Nanobody substitutions against uroporphyrin-III C-methyltransferase

The target is a bacterial protein annotated as uroporphyrin-III C-methyltransferase, or possibly one domain of it. Its site combines a strand near the N terminus, the C-terminal helix and nearby loops.

Target sequence: MSDIRIKRIYEPASDDDGTRVLVDRLWPRGMRKEDAKLSLWMKEIAPSNELRKQFSHMPSRFADFTGHYHQELSANPDAVARMKELMAKGRVTLLYAAHDTEHNHALVLADYLHSH

Starting binder, a 126-residue nanobody: EVQLVESGGGLVQPGGSLRLSCAASGRIVIISKMAWYRQAPGKGRELVAGISSAGSTKYADSVKGRFTISRDNAKNTLYLQMNSLRPEDTAVYYCAAKVLVPSPGSGNVWTYKDYWGQGTLVTVSS

Every structure and every effect on binding described here is predicted by computation rather than measured. Numbering runs sequentially along each chain, with no antibody scheme. Each round makes substitutions in the parent, meaning the best binder so far.

Is Y112R, in CDR3, a predicted improvement or a regression in binding? A regression, so the parent stays. The binder's tyrosine lies against target I4, A110 and H114 and hydrogen-bonds to the backbone of A110 and D111. The arginine variant cannot be placed reliably, but a flexible, charged chain is probably a poor substitute for a ring on this partly nonpolar patch.

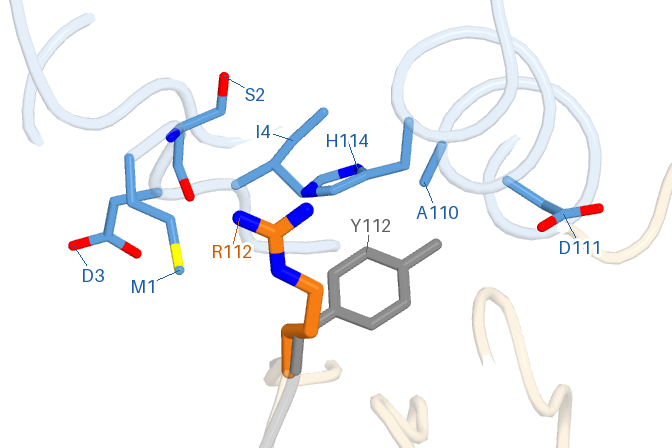
Y112R, with the variant laid onto the parent's pose, shows the old side chain in gray, the new in orange and target residues including I4, A110, D111 and H114 in blue. Here and below, any dashes link polar atoms that lie close in one sampled model; the text counts only contacts that most of the models share.

Would N108D, in CDR3, be a gain or a loss for modelled binding? A loss, and it is dropped. The asparagine touches and hydrogen-bonds to target E11. The variant's pose is uncertain, though aspartate would plausibly repel that glutamate.

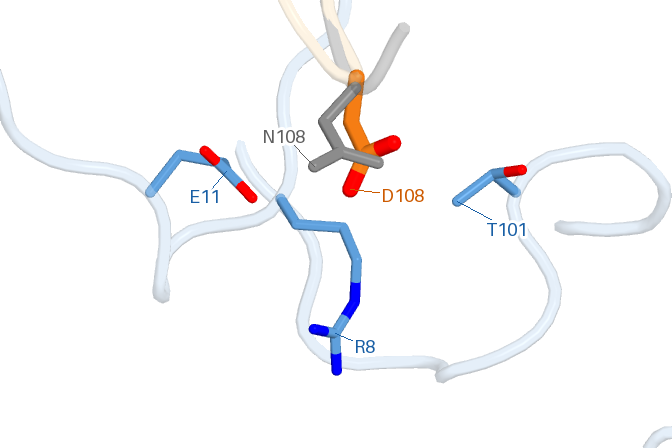
N108D is shown with target R8, E11 and T101.

Does S32N, in CDR1, lose predicted affinity? No, it is roughly preserved, and the parent is retained. The serine only grazes target D111, H114 and S115, so there may be little to lose. Where the asparagine sits is unresolved.

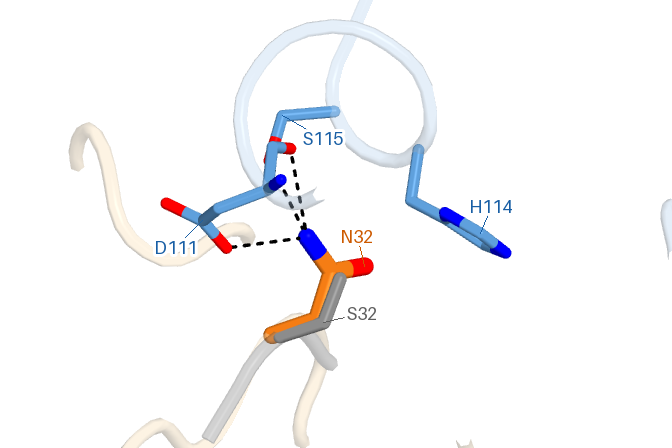
S32N is shown with target D111, H114 and S115.

How should S53Y/W110Y, in CDR2 and CDR3, rank against the parent in predicted binding? Below it. Binder S53 hydrogen-bonds to target D111 and S115. Binder W110 pairs its backbone with that of target I6, rests against I6, T101, E102 and L107, and hydrogen-bonds to the T101 backbone. The variant has no dependable pose, and either substitution could be responsible.

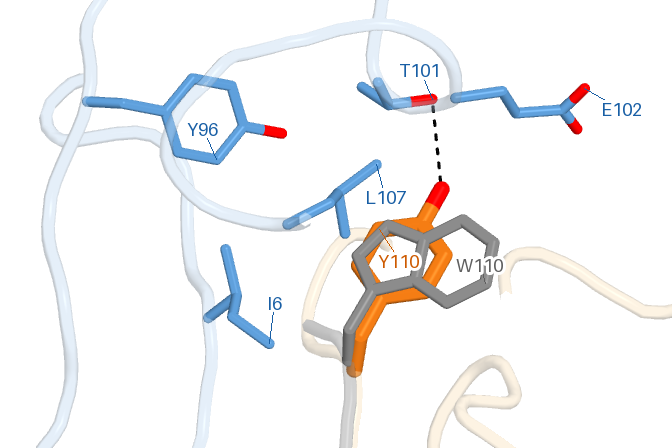
W110Y is shown with target I6, Y96, T101, E102 and L107.

If S53N were the only difference from the parent, would computed binding remain the same? No, it would decrease, so serine stays. The new contacts are uncertain, but a longer amide may not fit where the small hydroxyl reaches target D111 and S115.

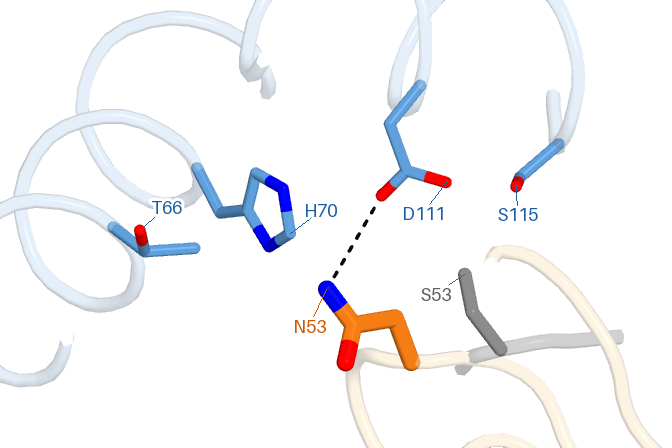
S53N is shown with target T66, H70, D111 and S115.

Is S32Y an improvement or a regression in expected binding? A regression. The variant cannot be positioned with confidence. Since serine skims the target helix and asparagine is tolerated, a bulky ring may exceed the room available.

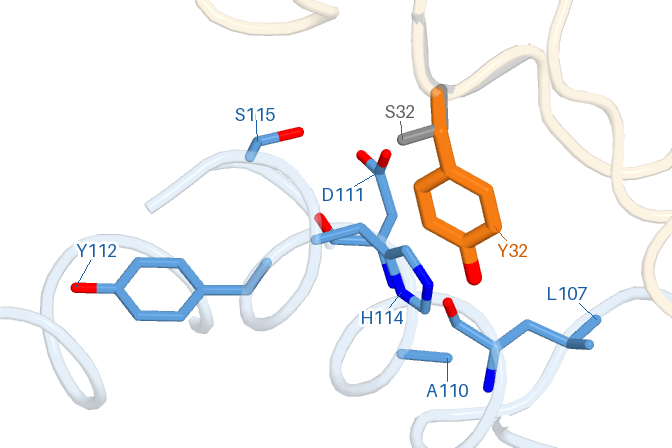
S32Y, laid onto the parent's pose, is shown with target residues including L107, D111, H114 and S115.

Would R27K/W110N, in CDR1 and CDR3, be a predicted gain or loss? A loss, leaving the parent unchanged. Binder R27 forms a salt bridge with target E102, while W110 covers nonpolar target I6 and L107. Lysine keeps the charge with less reach, and asparagine is small and polar. Without a trustworthy pose or separate variants, the cause remains open.

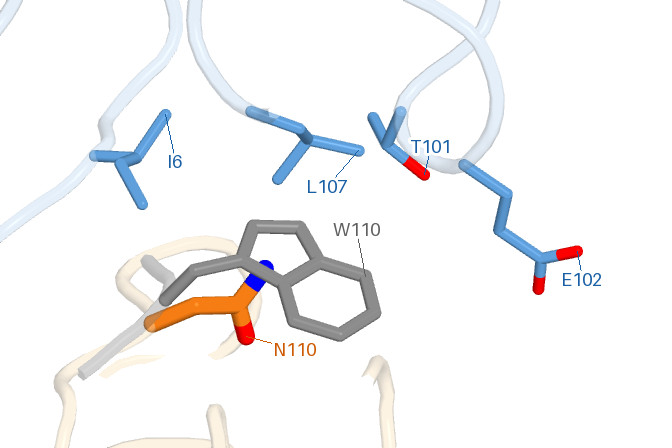
W110N is shown with target I6, T101, E102 and L107.

Does N108K/W110L, both in CDR3, lose modelled affinity? No, it gains, and becomes the parent. Lysine lies against target E11 without the former hydrogen bond. Leucine keeps the backbone pairing and packing with target I6 but gives up T101, E102 and L107.

Elsewhere, binder V29 meets target L107, and binder K33 hydrogen-bonds to the backbone of target H114. Binder R27, I30 and S53 lose their links to target E102, D111 and S115, respectively. A positive charge near E11 may help, but this round cannot separate the substitutions.

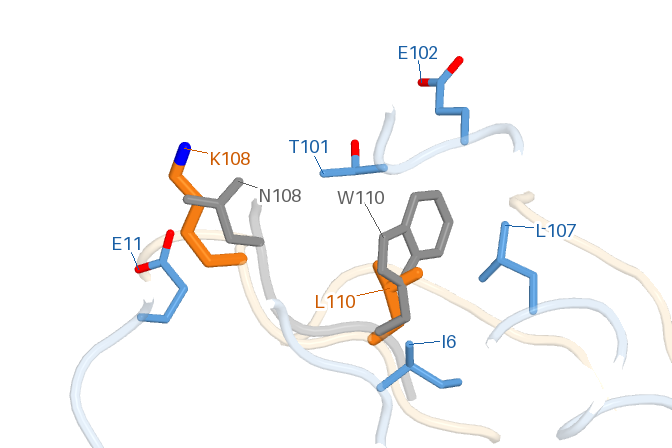
N108K/W110L is shown with target I6, E11, T101, E102 and L107.

Where does V101R, in CDR3, rank against this parent in predicted binding? Above it, and it is carried forward. Neither valine nor arginine holds a lasting contact with the target, although binder T111 now rests on target R5. The effect may be indirect, as contacts at the substituted position do not explain it.

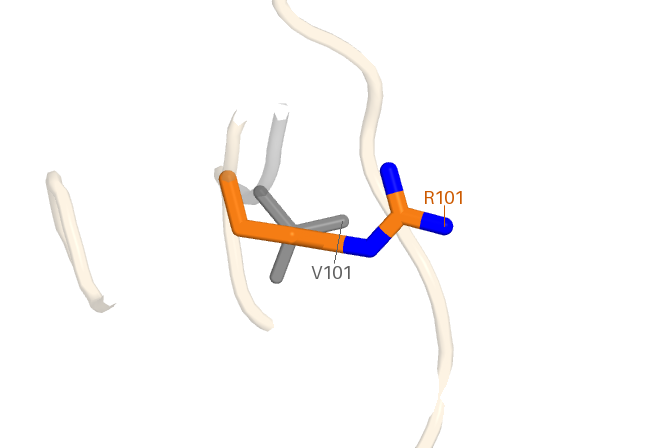
V101R is shown with no target residue near enough to draw.

If S32T/Y112R were the only change, would expected binding stay the same? No, it would fall sharply, and the pair is discarded. The binder adopts a different pose. Its S32, which hydrogen-bonds to target D111 in the current parent, becomes a threonine that merely touches that residue. Binder R112 keeps contact with target H114 and forms a salt bridge with D111, but lacks the tyrosine's contact with I4. Y112R has already fared worse alone, so it probably contributes despite the new salt bridge.

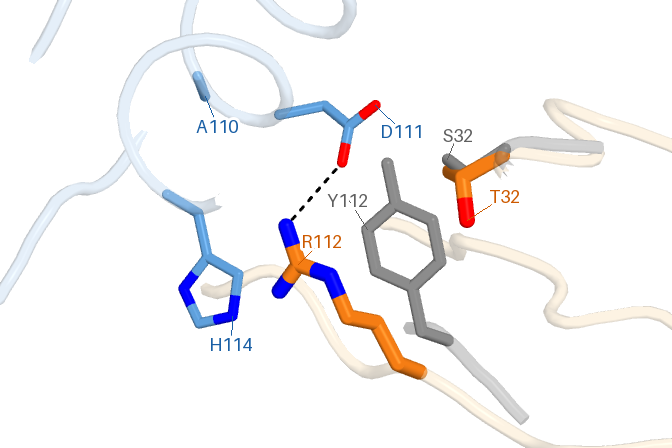
S32T/Y112R, with the parent laid onto the new pose, is shown with target A110, D111 and H114.

Does L100I, in CDR3, improve or worsen computed binding? It worsens it, so leucine stays. Leucine sits against target I6 on the strand, whereas isoleucine meets L107 and D111 on the helix. The pose shifts: binder V29 trades target L107 for E102, binder I30 reaches target F62 and V108, and binder K108 and V109 leave target E11 and K7. Branching closer to the backbone may draw CDR3 away from the strand.

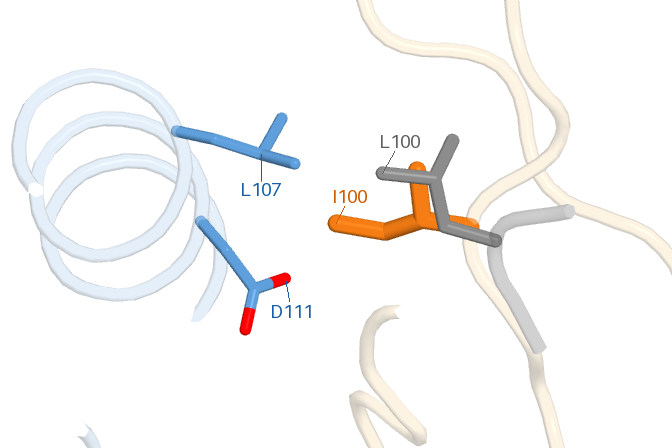
L100I, with the parent laid onto the new pose, is shown with target L107 and D111.

Would S52T, in CDR2, bring a gain or a loss in predicted binding? A gain, making this the new parent. Serine scarcely reaches target S115, while threonine settles against it, perhaps because its extra methyl group fills a gap. The gain comes even though binder L110 and Y112 lose their packing against target I6 and I4, respectively.

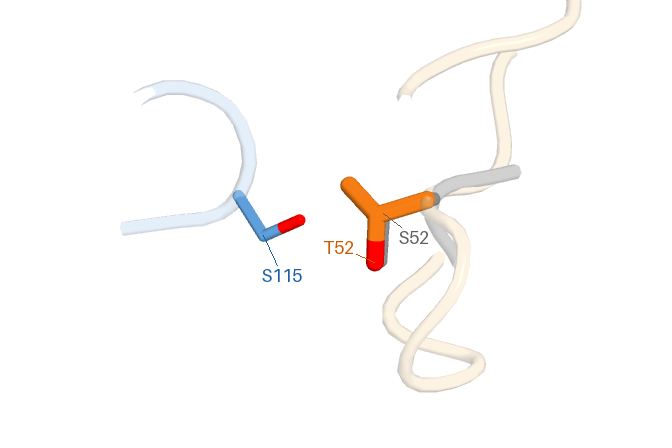
S52T is shown with target S115.

Does K108N, which restores the starting residue, cost predicted affinity? Yes, so lysine is kept. Asparagine regains its hydrogen bond to target E11, and binder Y112 picks up target I4 and A110, so the contacts alone do not explain the loss. Charge offers a likely reason: beside this glutamate, positive lysine outranks neutral asparagine, which outranks negative aspartate in the earlier comparison.

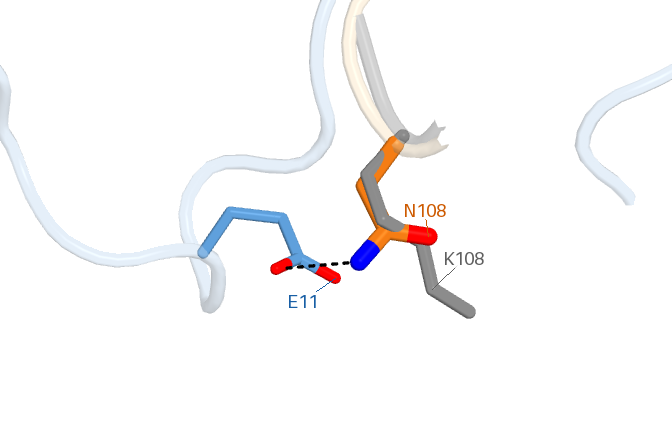
K108N is shown with target E11.

How does Y112K rank against the parent in modelled binding? Far below it. Tyrosine leans on target H114, which lysine only brushes. As the pose shifts, binder R27 and V29 engage target E102, binder I30 moves from target D111 to F62, and binder T52 and K98 lose target S115 and H114. Together with the arginine results, this suggests that a long cationic chain cannot replace the ring's flat surface.

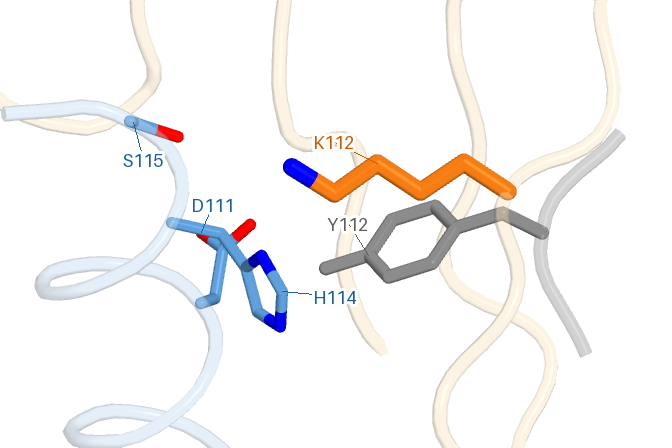
Y112K, with the parent laid onto the new pose, is shown with target D111, H114 and S115.

With K33T/K98R, in CDR1 and CDR3, would predicted binding hold steady? No, it would drop greatly, and both lysines stay. Binder K33 lightly touches target H114 and binder K98 lies against it, but neither replacement keeps a stable target contact. In the shifted pose, binder I30 gains target F62 and V108, and binder S32 hydrogen-bonds to target S115. Binder V29, T52 and S53 lose their links to target L107, S115 and D111. Lost support around H114 may be the cause, though neither substitution is tested alone.

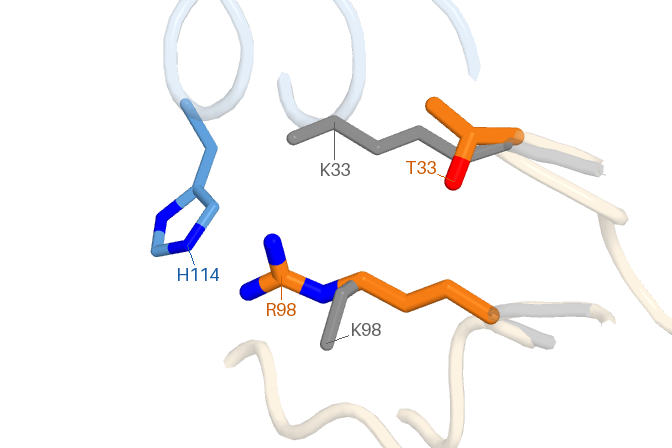
K33T/K98R, with the parent laid onto the new pose, is shown with target H114.

The best design overall carries S52T/V101R/N108K/W110L. It ranks far above the start in predicted binding, and its interface is modelled with moderate confidence.

Final sequence: EVQLVESGGGLVQPGGSLRLSCAASGRIVIISKMAWYRQAPGKGRELVAGITSAGSTKYADSVKGRFTISRDNAKNTLYLQMNSLRPEDTAVYYCAAKVLRPSPGSGKVLTYKDYWGQGTLVTVSS

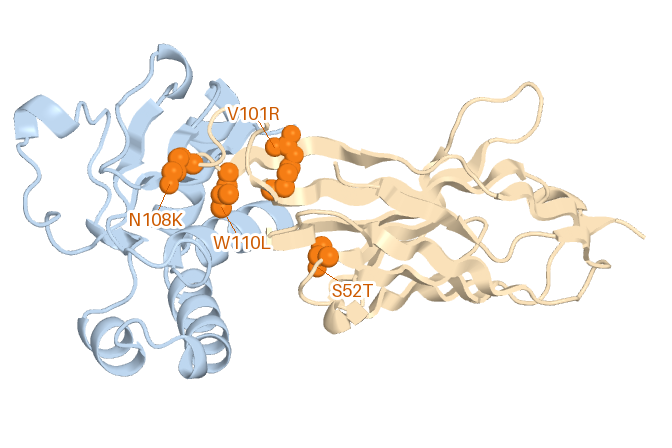
The final complex shows the target in pale blue, the binder in pale orange and side chains that differ from the start as orange spheres.

The predictions favor a binder that holds both the strand and the helix. Along the strand, binder L110 pairs its backbone with target I6, binder L100 supplies nonpolar packing on the same residue, and binder V109 and T111 lie against target R5, with V109 also reaching K7. Lysine is preferred at binder position 108, beside target E11, and arginine at binder position 101, for reasons the contacts leave unclear.

On the helix, nonpolar binder V29 and I30 cover target L107. Small hydroxyl side chains at binder positions 32, 52 and 53 suit target D111 and S115, while the binder's aromatic Y112 and its K98 rest against target H114. Within the binder, the predictions argue against a long cation at 112, an acid at 108, isoleucine at 100, a bulky ring at 32, asparagine at 53 and the K33T/K98R pair.